User: The target is a DUF7768 domain-containing protein from Pseudomonadota.

Target sequence: MLEEAEDRVARAAIEGRQMRAGGTVISCLPKPYHDSRKPLVILESPYGGNVARNTEYARACLLDCLRRGEAPIASHLLHTQVLDDMRPDERELGIEAGLAWYRVAEKCVVYEDFGMSRGMAEGTARARSYGVPVEYRRLEGWRVAA

Starting antibody Fv: VH: QVQLQESGPGLVKPSETLSLTCTVSGFSFSNVAVHWVRQAPGKGLEWLGVILAGGKTNYNTPFTSRLTISVDTSKNQFSLKLSSVTAADTAVYYCARQYLAGFQHWGQGTLVTVSS VL: EIVLTQSPDFQSVTPKEKVTITCRASQSVYHILHWYQQKPDQSPKLLIKHASTLESGIPSRFSGSGSGTDFTLTINSLEAEDAATYYCQQDFETPFTFGQGTKLEIK

All structures here are modeled, so every effect on binding is a prediction rather than a measurement.

With the antibody's heavy chain (HC) and light chain (LC) each numbered sequentially, what does LC H31F do in the first round?

Model: Computed binding goes down sharply. In the starting design, our first reference, LC H31 in CDR-L1 lies against target R118 and E122 and hydrogen-bonds to E122. Phenylalanine keeps a ring but cannot form that bond. This may explain the loss, though the variant has no reliable bound model to inspect.

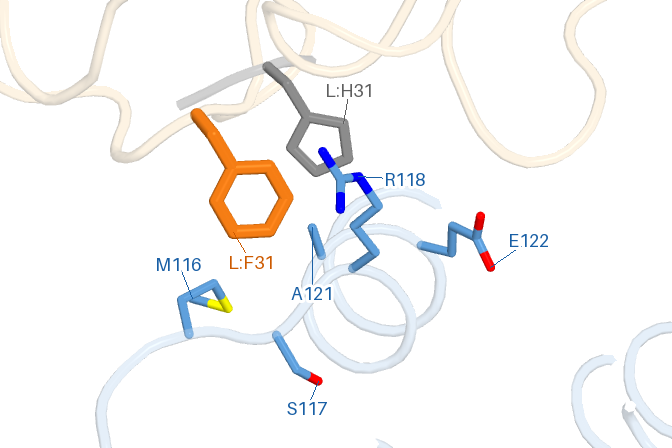
LC H31F near target R118 and E122, with the old side chain gray, the new one orange and target residues blue. These views use one predicted model apiece and draw its polar contacts as dashes; the discussion ignores those that don't recur across predictions.

User: What about LC H31N?

Model: It is strongly disfavored by the calculation, and its placement on the target is uncertain. Asparagine can donate a hydrogen bond but is shorter than histidine and has no ring, so polarity alone seems insufficient here.

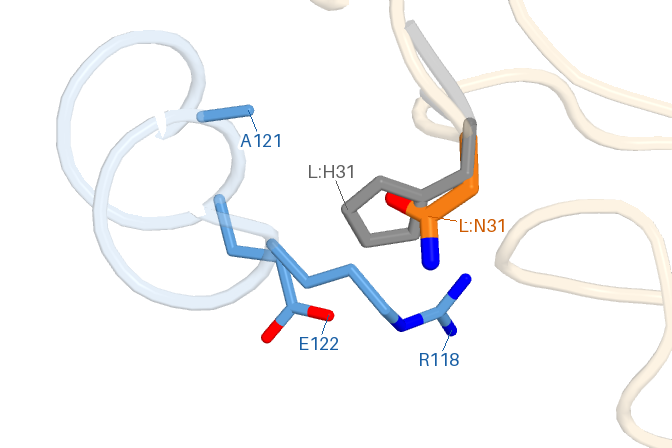
LC H31N overlaid on the reference pose, beside target R118, A121 and E122.

User: How does LC Y30W fare next door?

Model: Predicted binding is greatly reduced. LC Y30 rests on target M116 and A121, a small nonpolar patch. The bulkier tryptophan may not fit there, but no dependable pose emerges to show a clash.

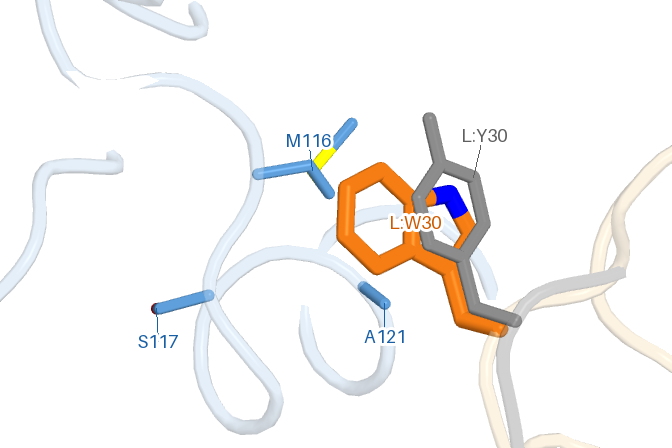
LC Y30W superimposed on the reference pose, near target M116 and A121.

User: And the double replacement LC Y30D/F96W?

Model: The pair is predicted to be very harmful, leaving the binding geometry unresolved. Aspartate puts a charge where tyrosine covers target M116 and A121, while tryptophan enlarges the CDR-L3 ring that meets target S129. Either could be responsible.

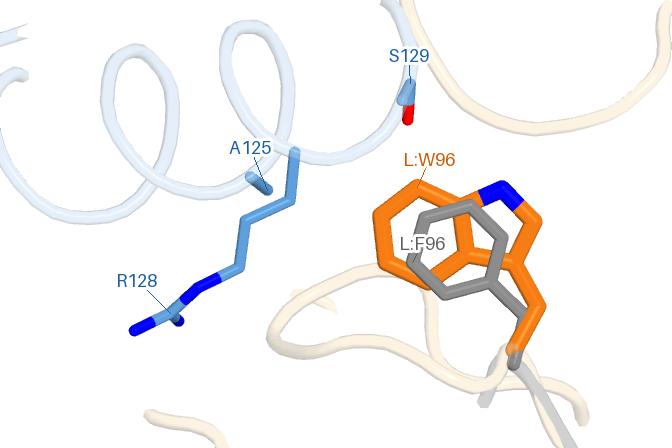
LC F96W laid onto the reference pose, with target A125, R128 and S129.

User: What happens with LC H31W?

Model: Computed binding goes down, though less than with phenylalanine or asparagine. Again, the new contacts cannot be read with confidence. All three replacements fall short, suggesting that histidine's compact, polar ring particularly suits target R118 and E122.

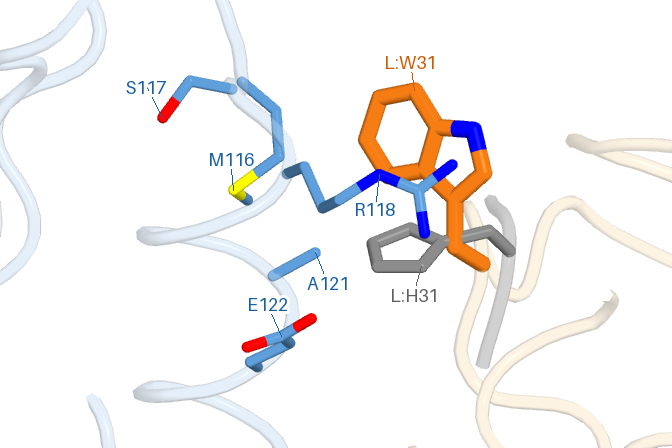
LC H31W beside target R118, A121 and E122.

User: On the heavy chain, what does HC N31V/L52I do?

Model: Predicted binding is essentially unchanged, so the starting design remains the reference. In CDR-H1, HC N31 hydrogen-bonds to target E96 and R103 and touches L99. Valine gives these up and shows a backbone hydrogen bond to target Y130 instead. In CDR-H2, isoleucine leans on Y130 as leucine does. The new bond may offset the losses, but the replacements are not tested separately.

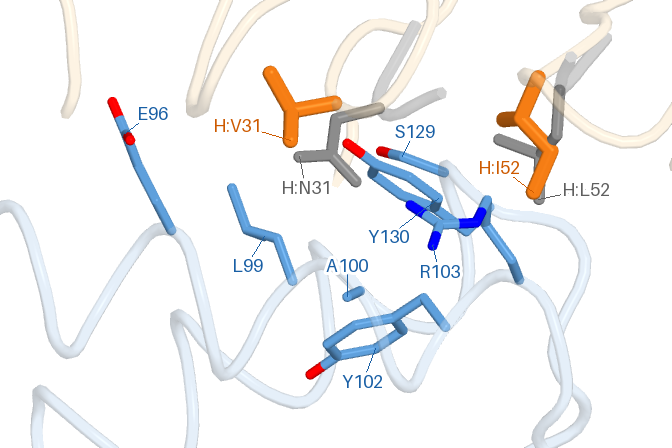
HC N31V/L52I with target E96, L99, R103 and Y130.

User: What comes of HC K56R/LC F92W?

Model: This pair is favored by the calculation and becomes the reference. HC K56 in CDR-H2 only grazes target Y102, R103 and A105. Arginine, with more hydrogen-bond donors, bonds to the backbone of Y102 and A105 and rests against G131. In CDR-L3, LC W92 keeps phenylalanine's contacts with target A121 and T124 and its backbone bond to R128, while the larger ring also reaches A125. This round cannot separate their contributions.

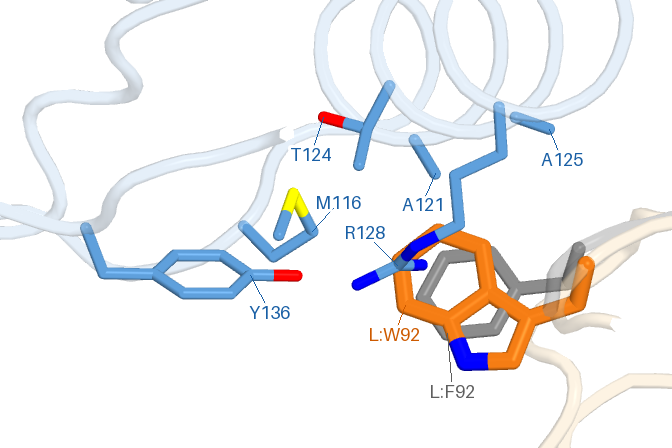
LC F92W among target A121, T124, A125 and R128.

User: From that reference, what does HC R56N do?

Model: It is predicted to be harmless, with no gain either, so arginine stays. The shorter asparagine loses the bonds to the backbone of target Y102 and A105 and makes no lasting contact. Those bonds apparently contribute little.

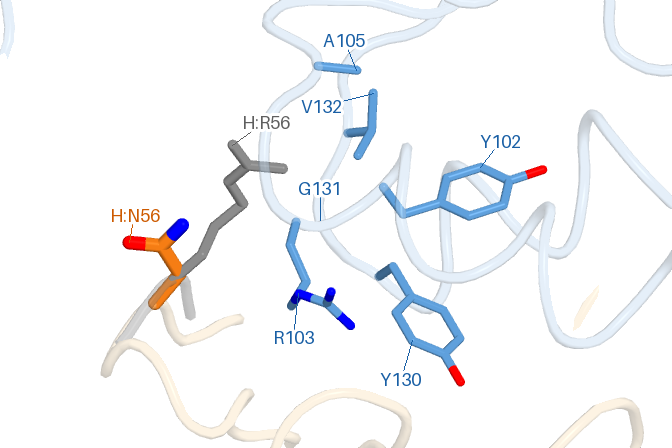
HC R56N near target Y102, A105 and G131.

User: How about HC Y99S/LC W92L?

Model: Computed binding drops steeply, and no trustworthy complex results. In the reference, HC Y99 in CDR-H3 hydrogen-bonds to target E96, lies along E96 and L99, and makes a backbone bond to Y130. LC W92 covers target A121, T124 and A125. Shrinking both aromatic residues probably removes too much contact surface, though the cost of each is unknown.

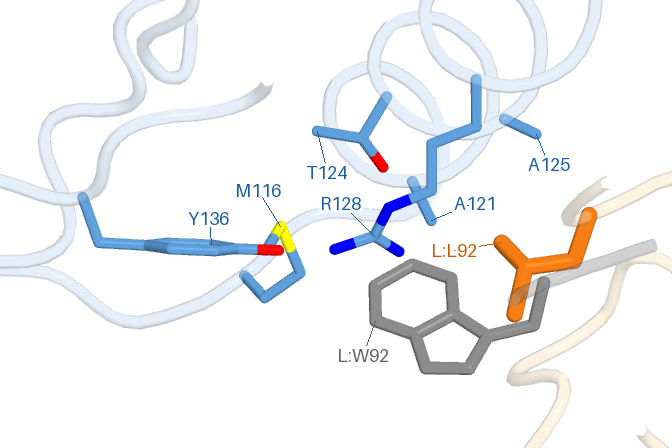
LC W92L facing target A121, T124, A125 and R128.

User: What is the effect of HC V50E?

Model: The calculation strongly disfavors it. HC V50 in CDR-H2 only brushes target S129, so lost contact hardly explains the result. The variant cannot be placed reliably, but glutamate may bury a charge in a space suited to a small nonpolar residue.

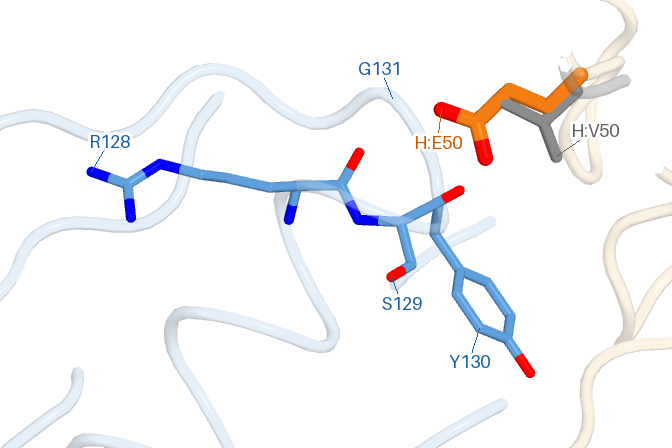
HC V50E overlaid on the reference pose, near target S129 and Y130.

User: And LC D91Q?

Model: Predicted binding is improved, and the replacement joins the reference. LC D91 in CDR-L3 scarcely reaches target A125 and S129, whereas the longer, neutral glutamine hydrogen-bonds to S129. Meanwhile HC Q98 loses its own bond to that serine. Since one bond replaces another, the gain may reflect better geometry or removal of a charge from the interface.

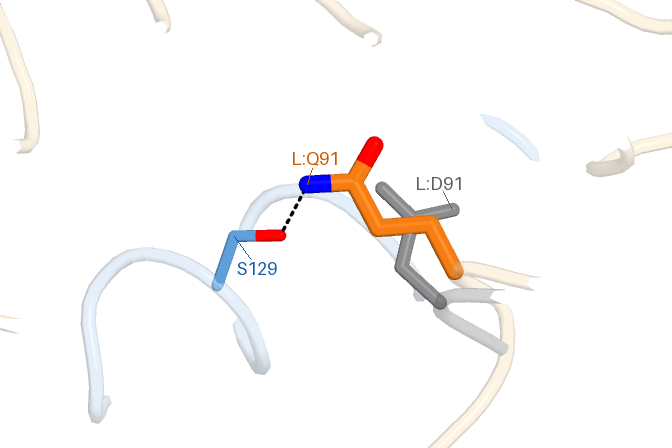
LC D91Q beside target S129.

User: What does LC W92D do in this background?

Model: It is predicted to be harmful, so tryptophan is kept. Aspartate retains the backbone bond to target R128 and adds a salt bridge with it, but loses the packing against A121 and T124. Covering that helix surface seems to matter more than pairing charges.

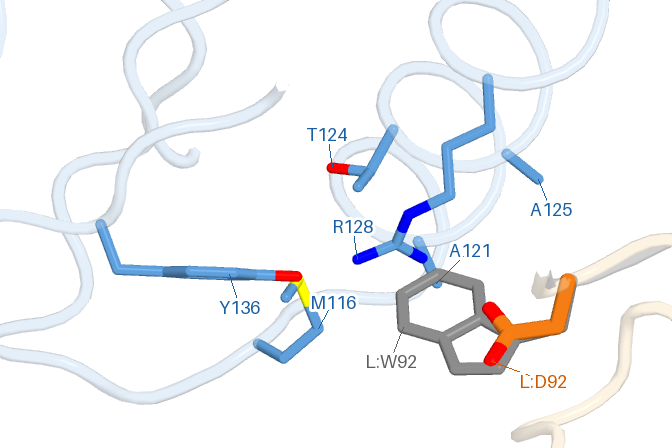
LC W92D with target A121, T124 and R128.

User: How does HC Q98I fare?

Model: Computed binding goes up, making this the reference. By now HC Q98 in CDR-H3 only skims target S129 and Y130. Isoleucine sits against S129 and makes a backbone hydrogen bond to Y130. Elsewhere, HC S30 gains a hydrogen bond to target R103, and HC H35 contacts S129 and bonds to its backbone. The branched, nonpolar side chain may help seat the heavy chain more closely.

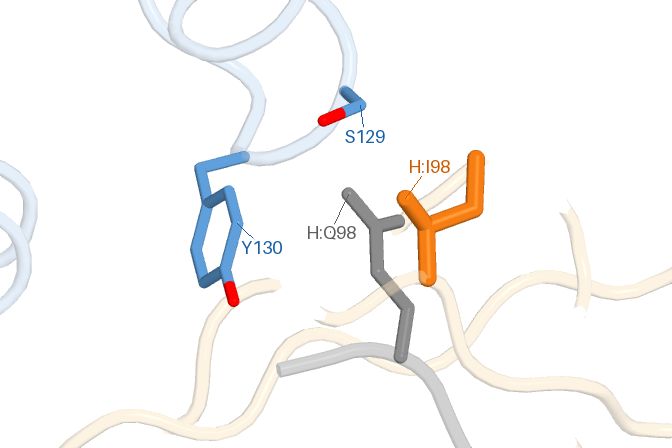
HC Q98I next to target S129 and Y130.

User: What about LC W92F?

Model: Predicted binding stays about level, and the reference keeps tryptophan. Both rings contact target M116, A121 and T124, and the backbone bond to R128 persists, although LC Q91 no longer packs against target S129. Either aromatic seems adequate here. With HC R56N also neutral, the gain from HC K56R/LC F92W has no clear single source.

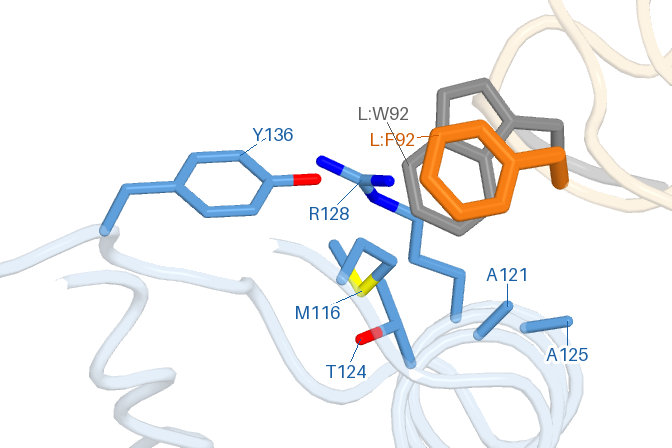
LC W92F against target M116, A121, T124 and R128.

User: Which design ranks highest overall?

Model: The one carrying HC K56R/Q98I and LC D91Q/F92W. Its predicted binding is greatly improved over the start, and its interface is modeled with confidence.

Its sequence: VH: QVQLQESGPGLVKPSETLSLTCTVSGFSFSNVAVHWVRQAPGKGLEWLGVILAGGRTNYNTPFTSRLTISVDTSKNQFSLKLSSVTAADTAVYYCARIYLAGFQHWGQGTLVTVSS VL: EIVLTQSPDFQSVTPKEKVTITCRASQSVYHILHWYQQKPDQSPKLLIKHASTLESGIPSRFSGSGSGTDFTLTINSLEAEDAATYYCQQQWETPFTFGQGTKLEIK

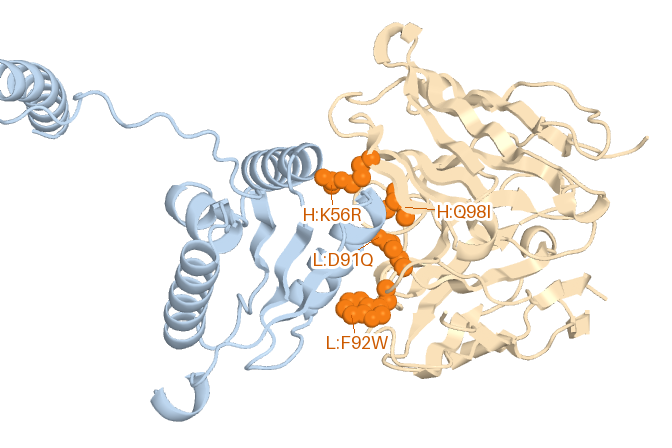
The whole final complex, with the target pale blue, the binder pale orange and the side chains of HC K56R/Q98I and LC D91Q/F92W as orange spheres.

User: What does this target want from a binder?

Model: The predictions favor rings along target M116 to T124: tyrosine at LC 30, histidine at LC 31 to bond with target E122, and tryptophan or phenylalanine at LC 92. Around target S129 and Y130 they favor uncharged side chains, with glutamine at LC 91 for hydrogen bonding and isoleucine at HC 98 for packing. HC Y99 and L100 cover the target helix bearing I95, E96 and L99, though neither is tested alone. HC 31, 52 and 56 appear more tolerant.

The predictions argue against glutamate at HC 50, aspartate at LC 91 or 92, tryptophan at LC 30, and phenylalanine, asparagine or tryptophan at LC 31. They also disfavor LC Y30D/F96W and shrinking HC Y99 and LC W92 together.